Reshaping an antibody against a plasmid stabilization protein

The target is a plasmid stabilization system protein from Actinomycetes, possibly a single domain of it: MNWHVSRSPHTIDAILGLPVEAQLALLDLIEALEVDPYAVSEPYGIDDKITRQASFGEHGLLVMLVNPLTSRITPLSFMWTG

The starting binder is an antibody Fv, made of VH and VL: VH: QVQLQESGPGLVKPSETLSLTCTVSGFSESYLLVHWVRQAPGKGLEWLGVINWSGNTYYNTPFTSRLTISVDTSKNQFSLKLSSVTAADTAVYYCARLSYRNNPHWGQGTLVTVSS VL: EIVLTQSPDFQSVTPKEKVTITCRASQSVILYLHWYQQKPDQSPKLLIKHKIFLASGIPSRFSGSGSGTDFTLTINSLEAEDAATYYCQQKDSSPWTFGQGTKLEIK

In silico complex, binder last:
């Protein structure tokens, strides 16, 4: 089964609140995460195997929960410094 | 700039395995996803599956028993194998890198005919 | 699986007219709804990404609209070069699917 990045109303609102450049870069990251989150992310802080970070575009950082039991990915924050 | 090129035999006999290669250049390893899509003559586009650089795949449901997509990182090559082919597998086969941030890149396509 | 049903399957159109093509999804599509153009013997070409954004190099006569389950591709003033088959695609839910296609030809 492939992975699924949550598309809750809160998550969608956060994505749509980013600049267009960031939204497009994030769509690329989300697709890559849904194939293999471990190939495109790193531990966020201490490696608890769950809390991870991934960059998108030149200025974006996603922090998320990666749950291997459910194959679900829950975004926690989107940061764009550009 | 990402470039993709399909190659492989144009004719395959029924019940045999169709085998294609997609050579990719000009990519960033972090986000490279290669999709395989086919199109039977006069028909619409049919997504087959996707693979990343680490070899993780996801296949369209009708193909899960017959389709294998793989990568050889030493050659920058992605491969598609479709076993037990019939005339229904006759199609143009594309590999593609689909990116929203950057322009999408499609290979030129290669026609594979399944014929006795 | 999200099934995408396009309408019409085929349309013969006059240059300079406005053309609309619809794509109806069996379930809601939120992020990944795209439109492709394909001319004979060519690879598919992305027209509209993320529902409404023109892909690079696409003329402004093309536009996308819609949300939820109902999406529309519009060509505001058809040109002869727009004769092609058009596909919608979703990548919101696996497996990723295309609509069956809409063929436009010039009268």
């Amino acid at each position: 089964m492939n992975w699924h990045v949550s598309r809750s109303p809160h998550t969608i609102d956060a994505i749509l609140g980013l600049p267009v450049e960031a939204q497009l870069a994030l769509l690329d990251l989300i697709e890559a995460l849904e194939v293999d989150p471990y190939a495109v992310s790193e531990p966020y802080g201490i490696d608890d195997k769950i809390t991870r970070q991934a960059s998108f575009g030149e200025h974006g950082l996603l922090v998320m929960l990666v749950n291997p039991l459910t194959s679900r990915i829950t975004p926690l924050s989107f940061m764009w410094t550009g | 700039q990402v470039q993709l090129q399909e190659s492989g035999p144009g004719l395959v006999k029924p019940s045999e395995t169709l085998s294609l290669t997609c050579t990719v250049s000009g990519f960033s390893e972090s986000y490279l996803l290669v999709h395989w899509v086919r199109q039977a003559p006069g028909k619409g586009l049919e997504w087959l599956g996707v693979i990343n650089w680490s070899g993780n795949t996801y296949y369209n449901t009708p193909f899960t028993s017959r389709l294998t997509i793989s990568v050889d990182t030493s050659k920058n090559q992605f491969s598609l194998k479709l076993s037990s082919v019939t005339a229904a597998d006759t199609a143009v086969y594309y590999c593609a890198r689909l990116s929203y941030r950057n322009n999408p890149h499609w290979g030129q396509g290669t026609l594979v005919t399944v014929s006795s | 699986e999200i099934v995408l049903t396009q309408s019409p399957d085929f349309q013969s159109v006059t240059p300079k007219e406005k053309v609309t093509i619809t794509c109806r999804a069996s379930q809601s599509v939120i992020l990944y709804l795209h439109w492709y153009q394909q001319k004979p013997d060519q690879s598919p070409k992305l027209l509209i990404k993320h529902k409404i954004f023109l892909a690079s190099g696409i003329p402004s006569r093309f536009s996308g609209s819609g949300s939820g389950t109902d999406f529309t591709l519009t060509i505001n003033s058809l040109e002869a070069e727009d004769a092609a088959t058009y596909y919608c695609q979703q990548k919101d839910s696996s497996p990723w699917t295309f609509g069956q296609g809409t063929k436009l030809e010039i009268k």

The site is mostly helical. It offers a hydrophobic patch around Ile12, Leu24 and Leu27, another around Ala32 and Val35, and a line of acids in Asp28, Glu31 and Asp36. Antibody residues are tagged VH or VL and numbered sequentially along each chain; untagged residues belong to the target.

Every structure here is computed, and each change in binding is a model's assessment of the interface, with nothing measured. Each mutant is built on the best design so far, the incumbent, and compared with it.

What happens if we swap VH Leu33 to Asn and VH Tyr100 to Lys?

Prediction: Computed binding goes down sharply. In the starting design, VH Leu33 rests against Glu31, Ala32 and Val35, while VH Tyr100 lies on Leu24 and Leu27. The mutant cannot be placed reliably, so its contacts are unknown. Putting polar side chains at both hydrophobic patches is a plausible cause.

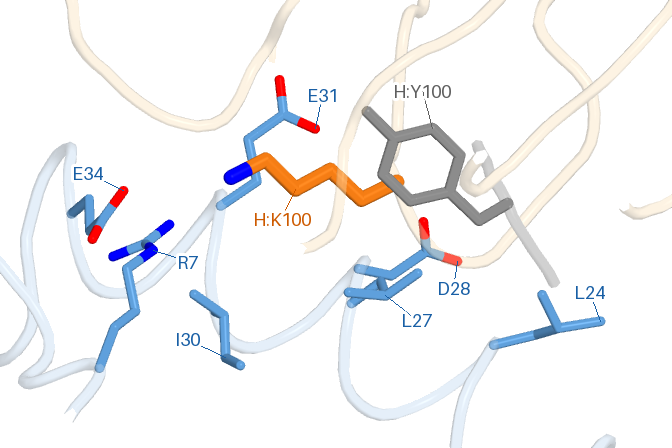
VH Tyr100 to Lys, overlaid on the earlier pose, with the old side chain gray, the new one orange and target residues, including Leu24 and Leu27, blue. Dashes in these pictures mark polar contacts in a single prediction; some don't hold up in repeat predictions, and the text doesn't count them.

How about VH Tyr100 to Arg with VH Arg101 to Trp?

Prediction: There is a large drop in computed binding. VH Arg100 takes over the salt bridge to Glu58 from VH Arg101, but gives up the tyrosine's contact with Leu24 and Leu27. VH Trp101 keeps only a backbone hydrogen bond to Asp28, and VH Ser99 loses its bond to that acid. Relocating the charge apparently does not cover these losses.

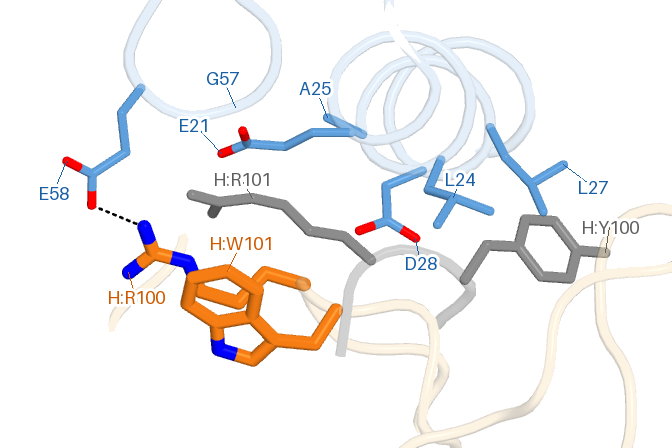
VH Tyr100 to Arg and VH Arg101 to Trp, near Leu24, Leu27, Asp28 and Glu58.

What do VH Leu33 to Phe, VH Tyr100 to Gly and VL Ile30 to Leu do together?

Prediction: They send computed binding far down. VL Ile30 originally touches Ile12, but no dependable pose shows what the replacements do. Glycine removes the ring that covered Leu24 and Leu27 and may loosen the CDR-H3 loop, though the other swaps could contribute.

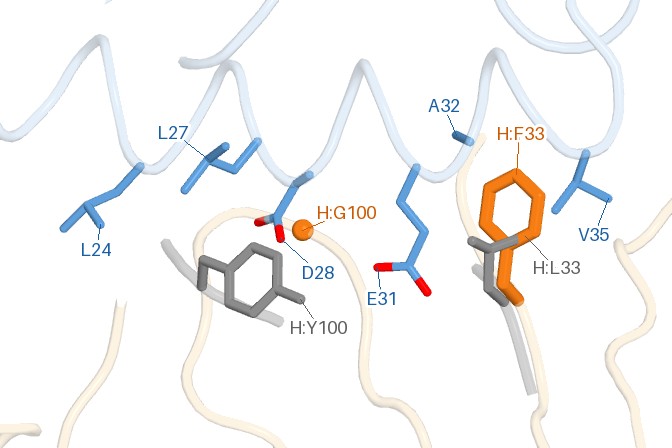
VH Leu33 to Phe and VH Tyr100 to Gly, overlaid on the earlier pose near Leu27, Ala32 and Val35.

What follows from VH Leu98 to Asn, VH Ser99 to Thr and VL Lys91 to Glu?

Prediction: Computed binding falls steeply. Before the swaps, VH Leu98 only grazes the target, VH Ser99 hydrogen-bonds to Asp28 and VL Lys91 forms a salt bridge with Glu31. The new pose is uncertain, but an acid facing Glu31 would be expected to turn attraction into repulsion.

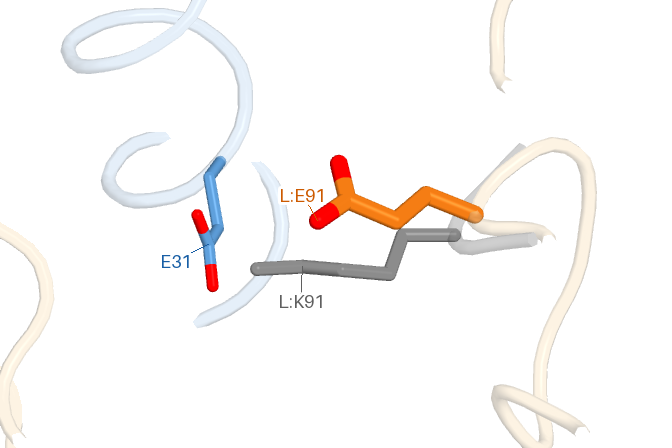
VL Lys91 to Glu, overlaid on the earlier pose beside Glu31.

Where do VH Tyr31 to Trp, VL Phe53 to Ser and VL Lys91 to Phe take the design?

Prediction: A long way down in computed binding. VH Tyr31 had contacted Leu29, Ala32, Val40 and the backbone of Ser55, while VL Phe53 had covered Val20. The charge that paired with Glu31 is also gone. With no trustworthy pose, these effects cannot be separated.

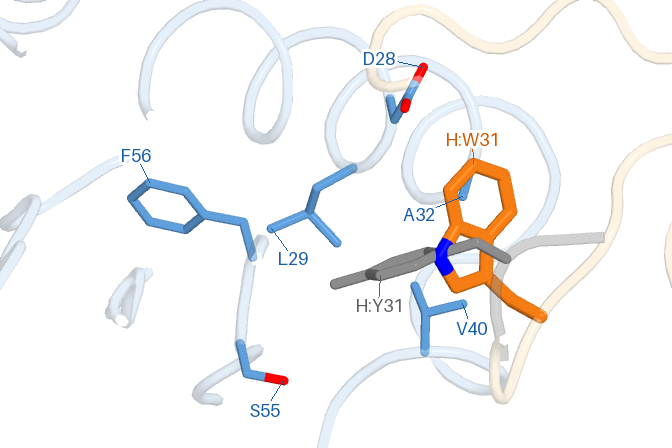
VH Tyr31 to Trp, overlaid on the earlier pose near Leu29, Ala32, Val40 and Ser55.

What if we swap VH Ser54 to Arg and VL Tyr32 to Phe?

Prediction: Computed binding goes up, and both swaps enter the new incumbent. Where the serine hardly reached the target, VH Arg54 forms a salt bridge with Asp36 and leans on Ala39, although VH Asn56 loses its bond to Asp36. VL Phe32 stays against Leu27 and Ile30 while shedding the tyrosine's hydrogen bonds to the target backbone. The new charge pair is a likely contributor, but neither swap is tested alone.

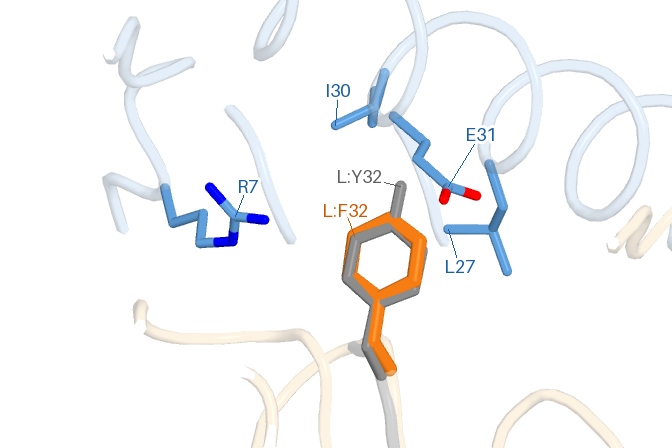
VL Tyr32 to Phe, with Arg7, Leu27, Ile30 and Glu31.

How does this incumbent respond to VH Tyr100 to Met, VH Arg101 to Thr and VL Phe53 to Tyr?

Prediction: Computed binding holds about level, so the incumbent stays. VH Met100 loses the ring's packing but keeps the backbone bond to Asp28. VH Thr101 trades the Glu58 salt bridge for contact with Leu24 and another hydrogen bond to Asp28, and VL Tyr53 still covers Val20. The gains and losses may simply cancel.

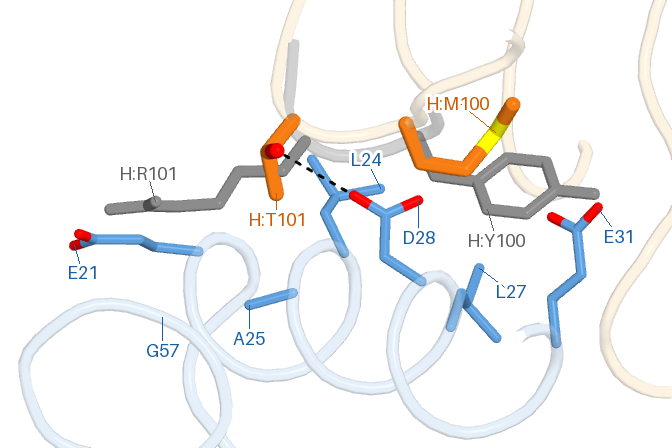
VH Tyr100 to Met and VH Arg101 to Thr, near Leu24, Ala25, Leu27 and Asp28.

What about VH Pro104 to Glu with VL Lys91 to Arg?

Prediction: This pair brings computed binding down. VL Arg91 preserves the salt bridge to Glu31, but VH His35 loses its hydrogen bond to the same acid. VH position 104 has no lasting target contact either way, so any effect there is probably indirect, through loop shape or added negative charge.

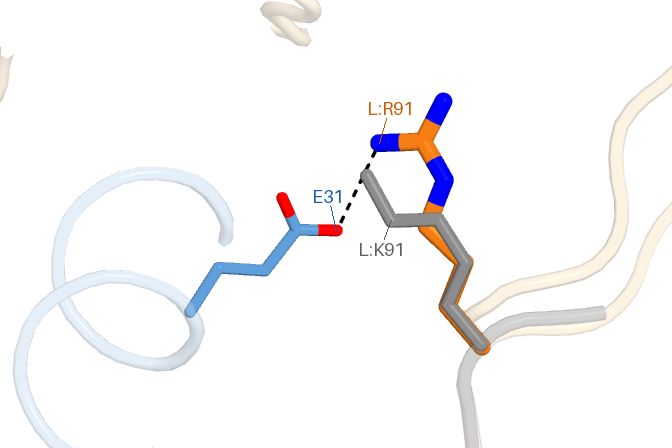
VL Lys91 to Arg, beside Glu31.

How do VH Asn52 to Ser and VL Ile30 to Phe fare?

Prediction: Computed binding declines. VH Ser52 still bonds to Asp36 but no longer rests on Val35, while VL Phe30 keeps Ile12 and adds Arg7. Elsewhere, VH Arg54 and VH Asn56 gain contacts, and VH Arg101 loses its bridge to Glu58. This mixed picture does not clearly explain the drop.

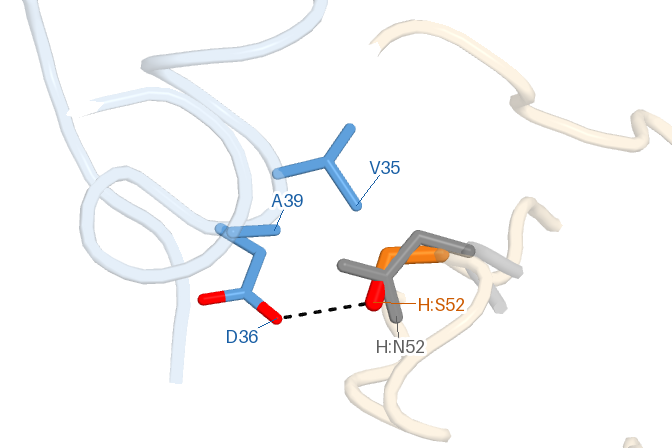
VH Asn52 to Ser, with Val35, Asp36 and Ala39.

What comes of pairing VH Leu33 to Phe with VL Lys91 to Arg?

Prediction: A steep fall in computed binding. The salt bridge from VL position 91 survives, and VH Phe33 touches Ala32 and Val35 but loses the leucine's contact with Glu31. The ring may fit poorly in this pose, though the contact changes are modest for so large an effect.

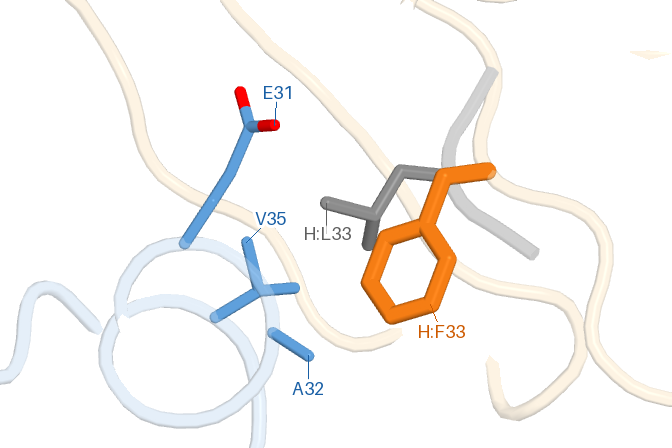
VH Leu33 to Phe, against Glu31, Ala32 and Val35.

What happens with VH Ser30 to Val, VH Arg54 to Gln and VL Lys91 to His?

Prediction: Computed binding goes far down. The mutant has no reliable pose, and VH Ser30 had no stable contact to lose. Glutamine is neutral and histidine mostly so, which suggests that losing the positive partners of both Asp36 and Glu31 is costly.

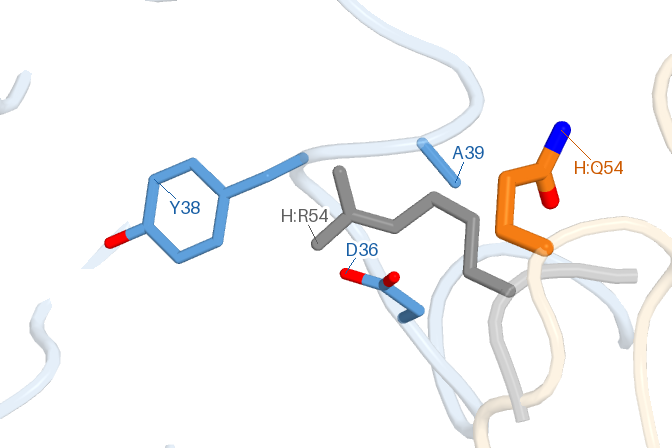
VH Arg54 to Gln, with Asp36, Tyr38 and Ala39.

And with VH Arg54 to Tyr, VH Arg101 to Ser and VL Asp92 to Tyr?

Prediction: The mutant drops heavily in computed binding. The swaps remove salt bridges to Asp36, Glu58 and Arg7, respectively. Each new residue still meets the target: VH Tyr54 at Ala39, VH Ser101 at Leu24 and Asp28, and VL Tyr92 at Arg7. Since the VH Thr101 mutant gave up Glu58 with little net change, the other bridges may matter more.

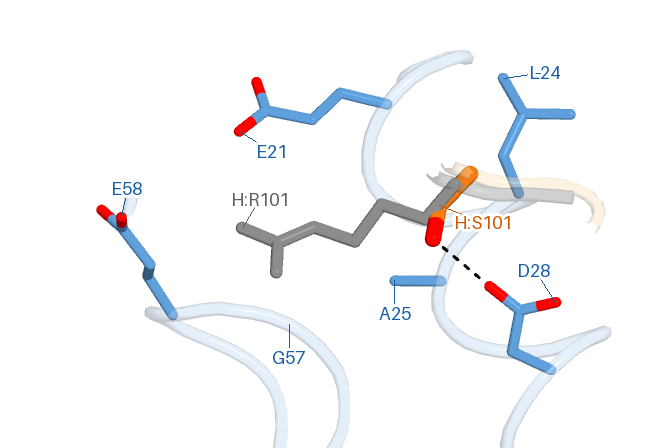
VH Arg101 to Ser, near Leu24, Asp28 and Glu58.

What is the effect of VH Leu33 to Phe with VL Trp96 to Phe?

Prediction: Computed binding sinks a long way. Both original residues press against Glu31, so changing them together may disturb the fit around that acid. The mutant's placement is too uncertain to confirm this.

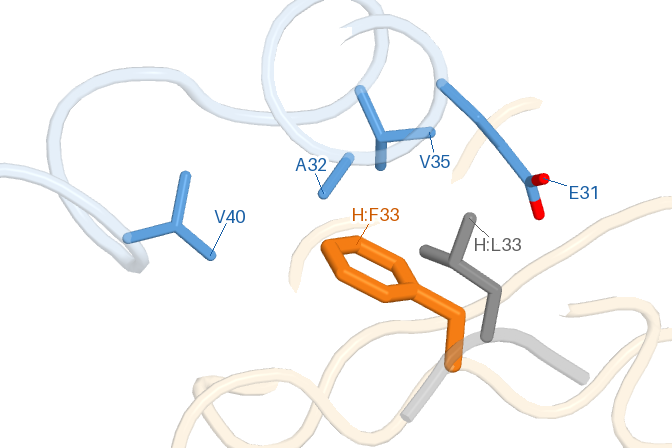
VH Leu33 to Phe, with Glu31, Ala32, Val35 and Val40.

How about VH Tyr58 to Asn, VL Lys91 to Arg and VL Trp96 to Tyr?

Prediction: Computed binding rises, making this mutant the incumbent. VH Asn58 exchanges packing against Asn2 for a hydrogen bond to the backbone of Glu34, and VH Tyr100 regains Leu24. VL Arg91 both pairs with Glu31 and lies against it, while VL Tyr96 only brushes it. Perhaps the smaller ring makes room for arginine, which was part of two losing mutants that kept VL Trp96.

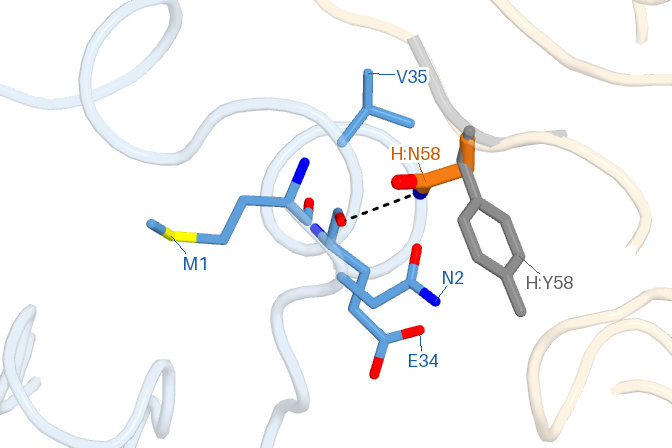
VH Tyr58 to Asn, with Met1, Asn2, Glu34 and Val35.

What do VH Leu33 to Phe and VH Thr57 to Pro do on this background?

Prediction: They pull computed binding down sharply. VH Phe33 retains only Ala32, losing Glu31 and Val35, and VH Pro57 skims Met1 as the threonine did. VH Asn58 moves its hydrogen bond from Glu34 to Asn2, and VL Arg91 loses its packing against Glu31. Undoing these recent gains may account for part of the fall.

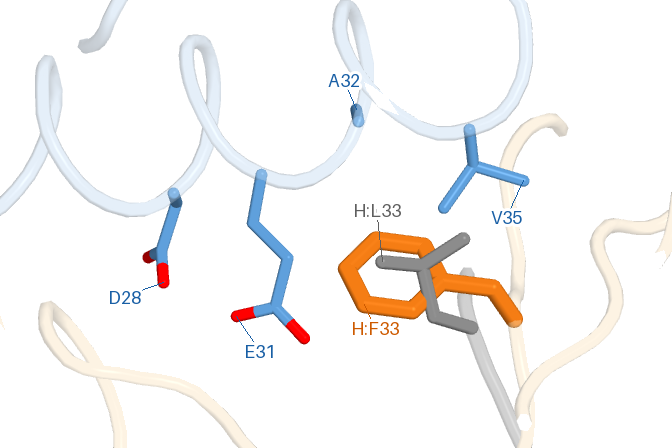
VH Leu33 to Phe, near Asp28, Glu31, Ala32 and Val35.

What if VH Leu33 to Phe comes with VH Asn102 to Gly and VL Ile30 to Phe?

Prediction: Computed binding goes up, and all three swaps are kept. The pose shifts, with VH Phe33 now covering Ala32, Val35 and Val40, and VL Phe30 reaching beyond Ile12 to Ile15, Leu16 and Leu27. VH Tyr100 moves onto Leu29, Ala32 and Val40 as VH Tyr31 lets go of Leu29, Val40 and Ser55. VH Gly102 lacks even the asparagine's faint contact with Asp28, but its flexibility may help the loop adjust. Both phenylalanines appeared in losing mutants, so their value seems to depend on this combination and pose.

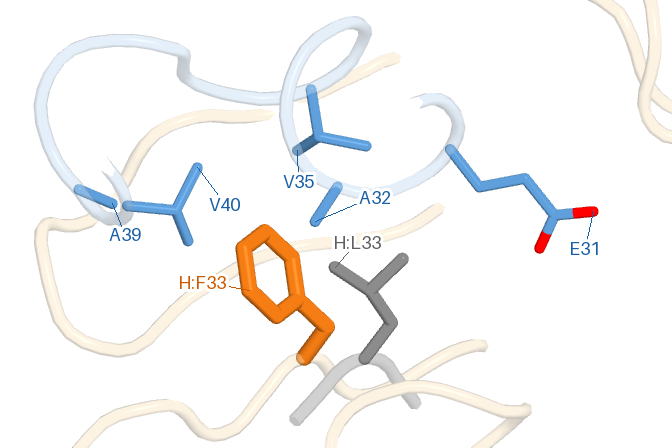
VH Leu33 to Phe, with Ala32, Val35, Ala39 and Val40.

That mutant is the best design overall, with a confidently modelled interface and computed binding far above the start: VH: QVQLQESGPGLVKPSETLSLTCTVSGFSESYLFVHWVRQAPGKGLEWLGVINWRGNTNYNTPFTSRLTISVDTSKNQFSLKLSSVTAADTAVYYCARLSYRGNPHWGQGTLVTVSS VL: EIVLTQSPDFQSVTPKEKVTITCRASQSVFLFLHWYQQKPDQSPKLLIKHKIFLASGIPSRFSGSGSGTDFTLTINSLEAEDAATYYCQQRDSSPYTFGQGTKLEIK

It carries VH Phe33, VH Arg54, VH Asn58 and VH Gly102, along with VL Phe30, VL Phe32, VL Arg91 and VL Tyr96.

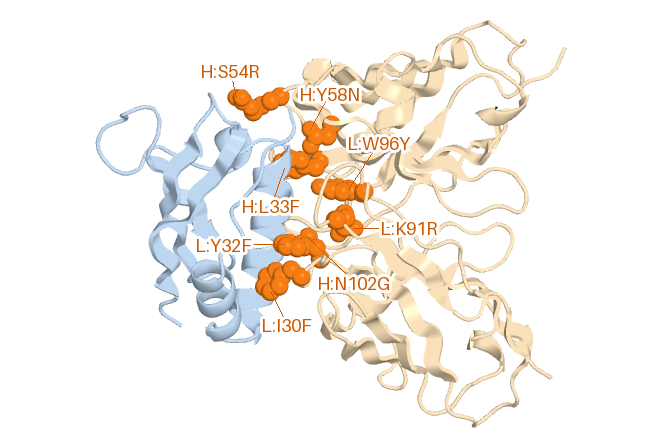
The final complex, with the target pale blue, the binder pale orange and side chains that differ from the start as orange spheres.

For this target, the predictions favor positive side chains facing the acids: lysine or arginine at VL 91 for Glu31, and arginine at VH 54 for Asp36. In the final pose, VL Lys49 also pairs with Asp28, and the acidic VL Asp92 with Arg7. Asparagines at VH 52, VH 56 and VH 58 supply hydrogen bonds along Glu34, Val35 and Asp36.

They also favor aromatic cover for both hydrophobic patches. Phenylalanines at VL 30, VL 32 and VL 53 span the surface around Ile12, Val20 and Leu27, while VH Phe33 and VH Tyr100 share the one around Ala32 and Val40.

Because the swaps always come in groups, the cautions are inferences. The predictions argue against removing or reversing the charges opposite Glu31 and Asp36, and against lysine, arginine or glycine at VH 100. At VH 33, leucine is the safer choice in the original pose, and phenylalanine is favored only in the shifted pose, alongside VH Gly102 and VL Phe30.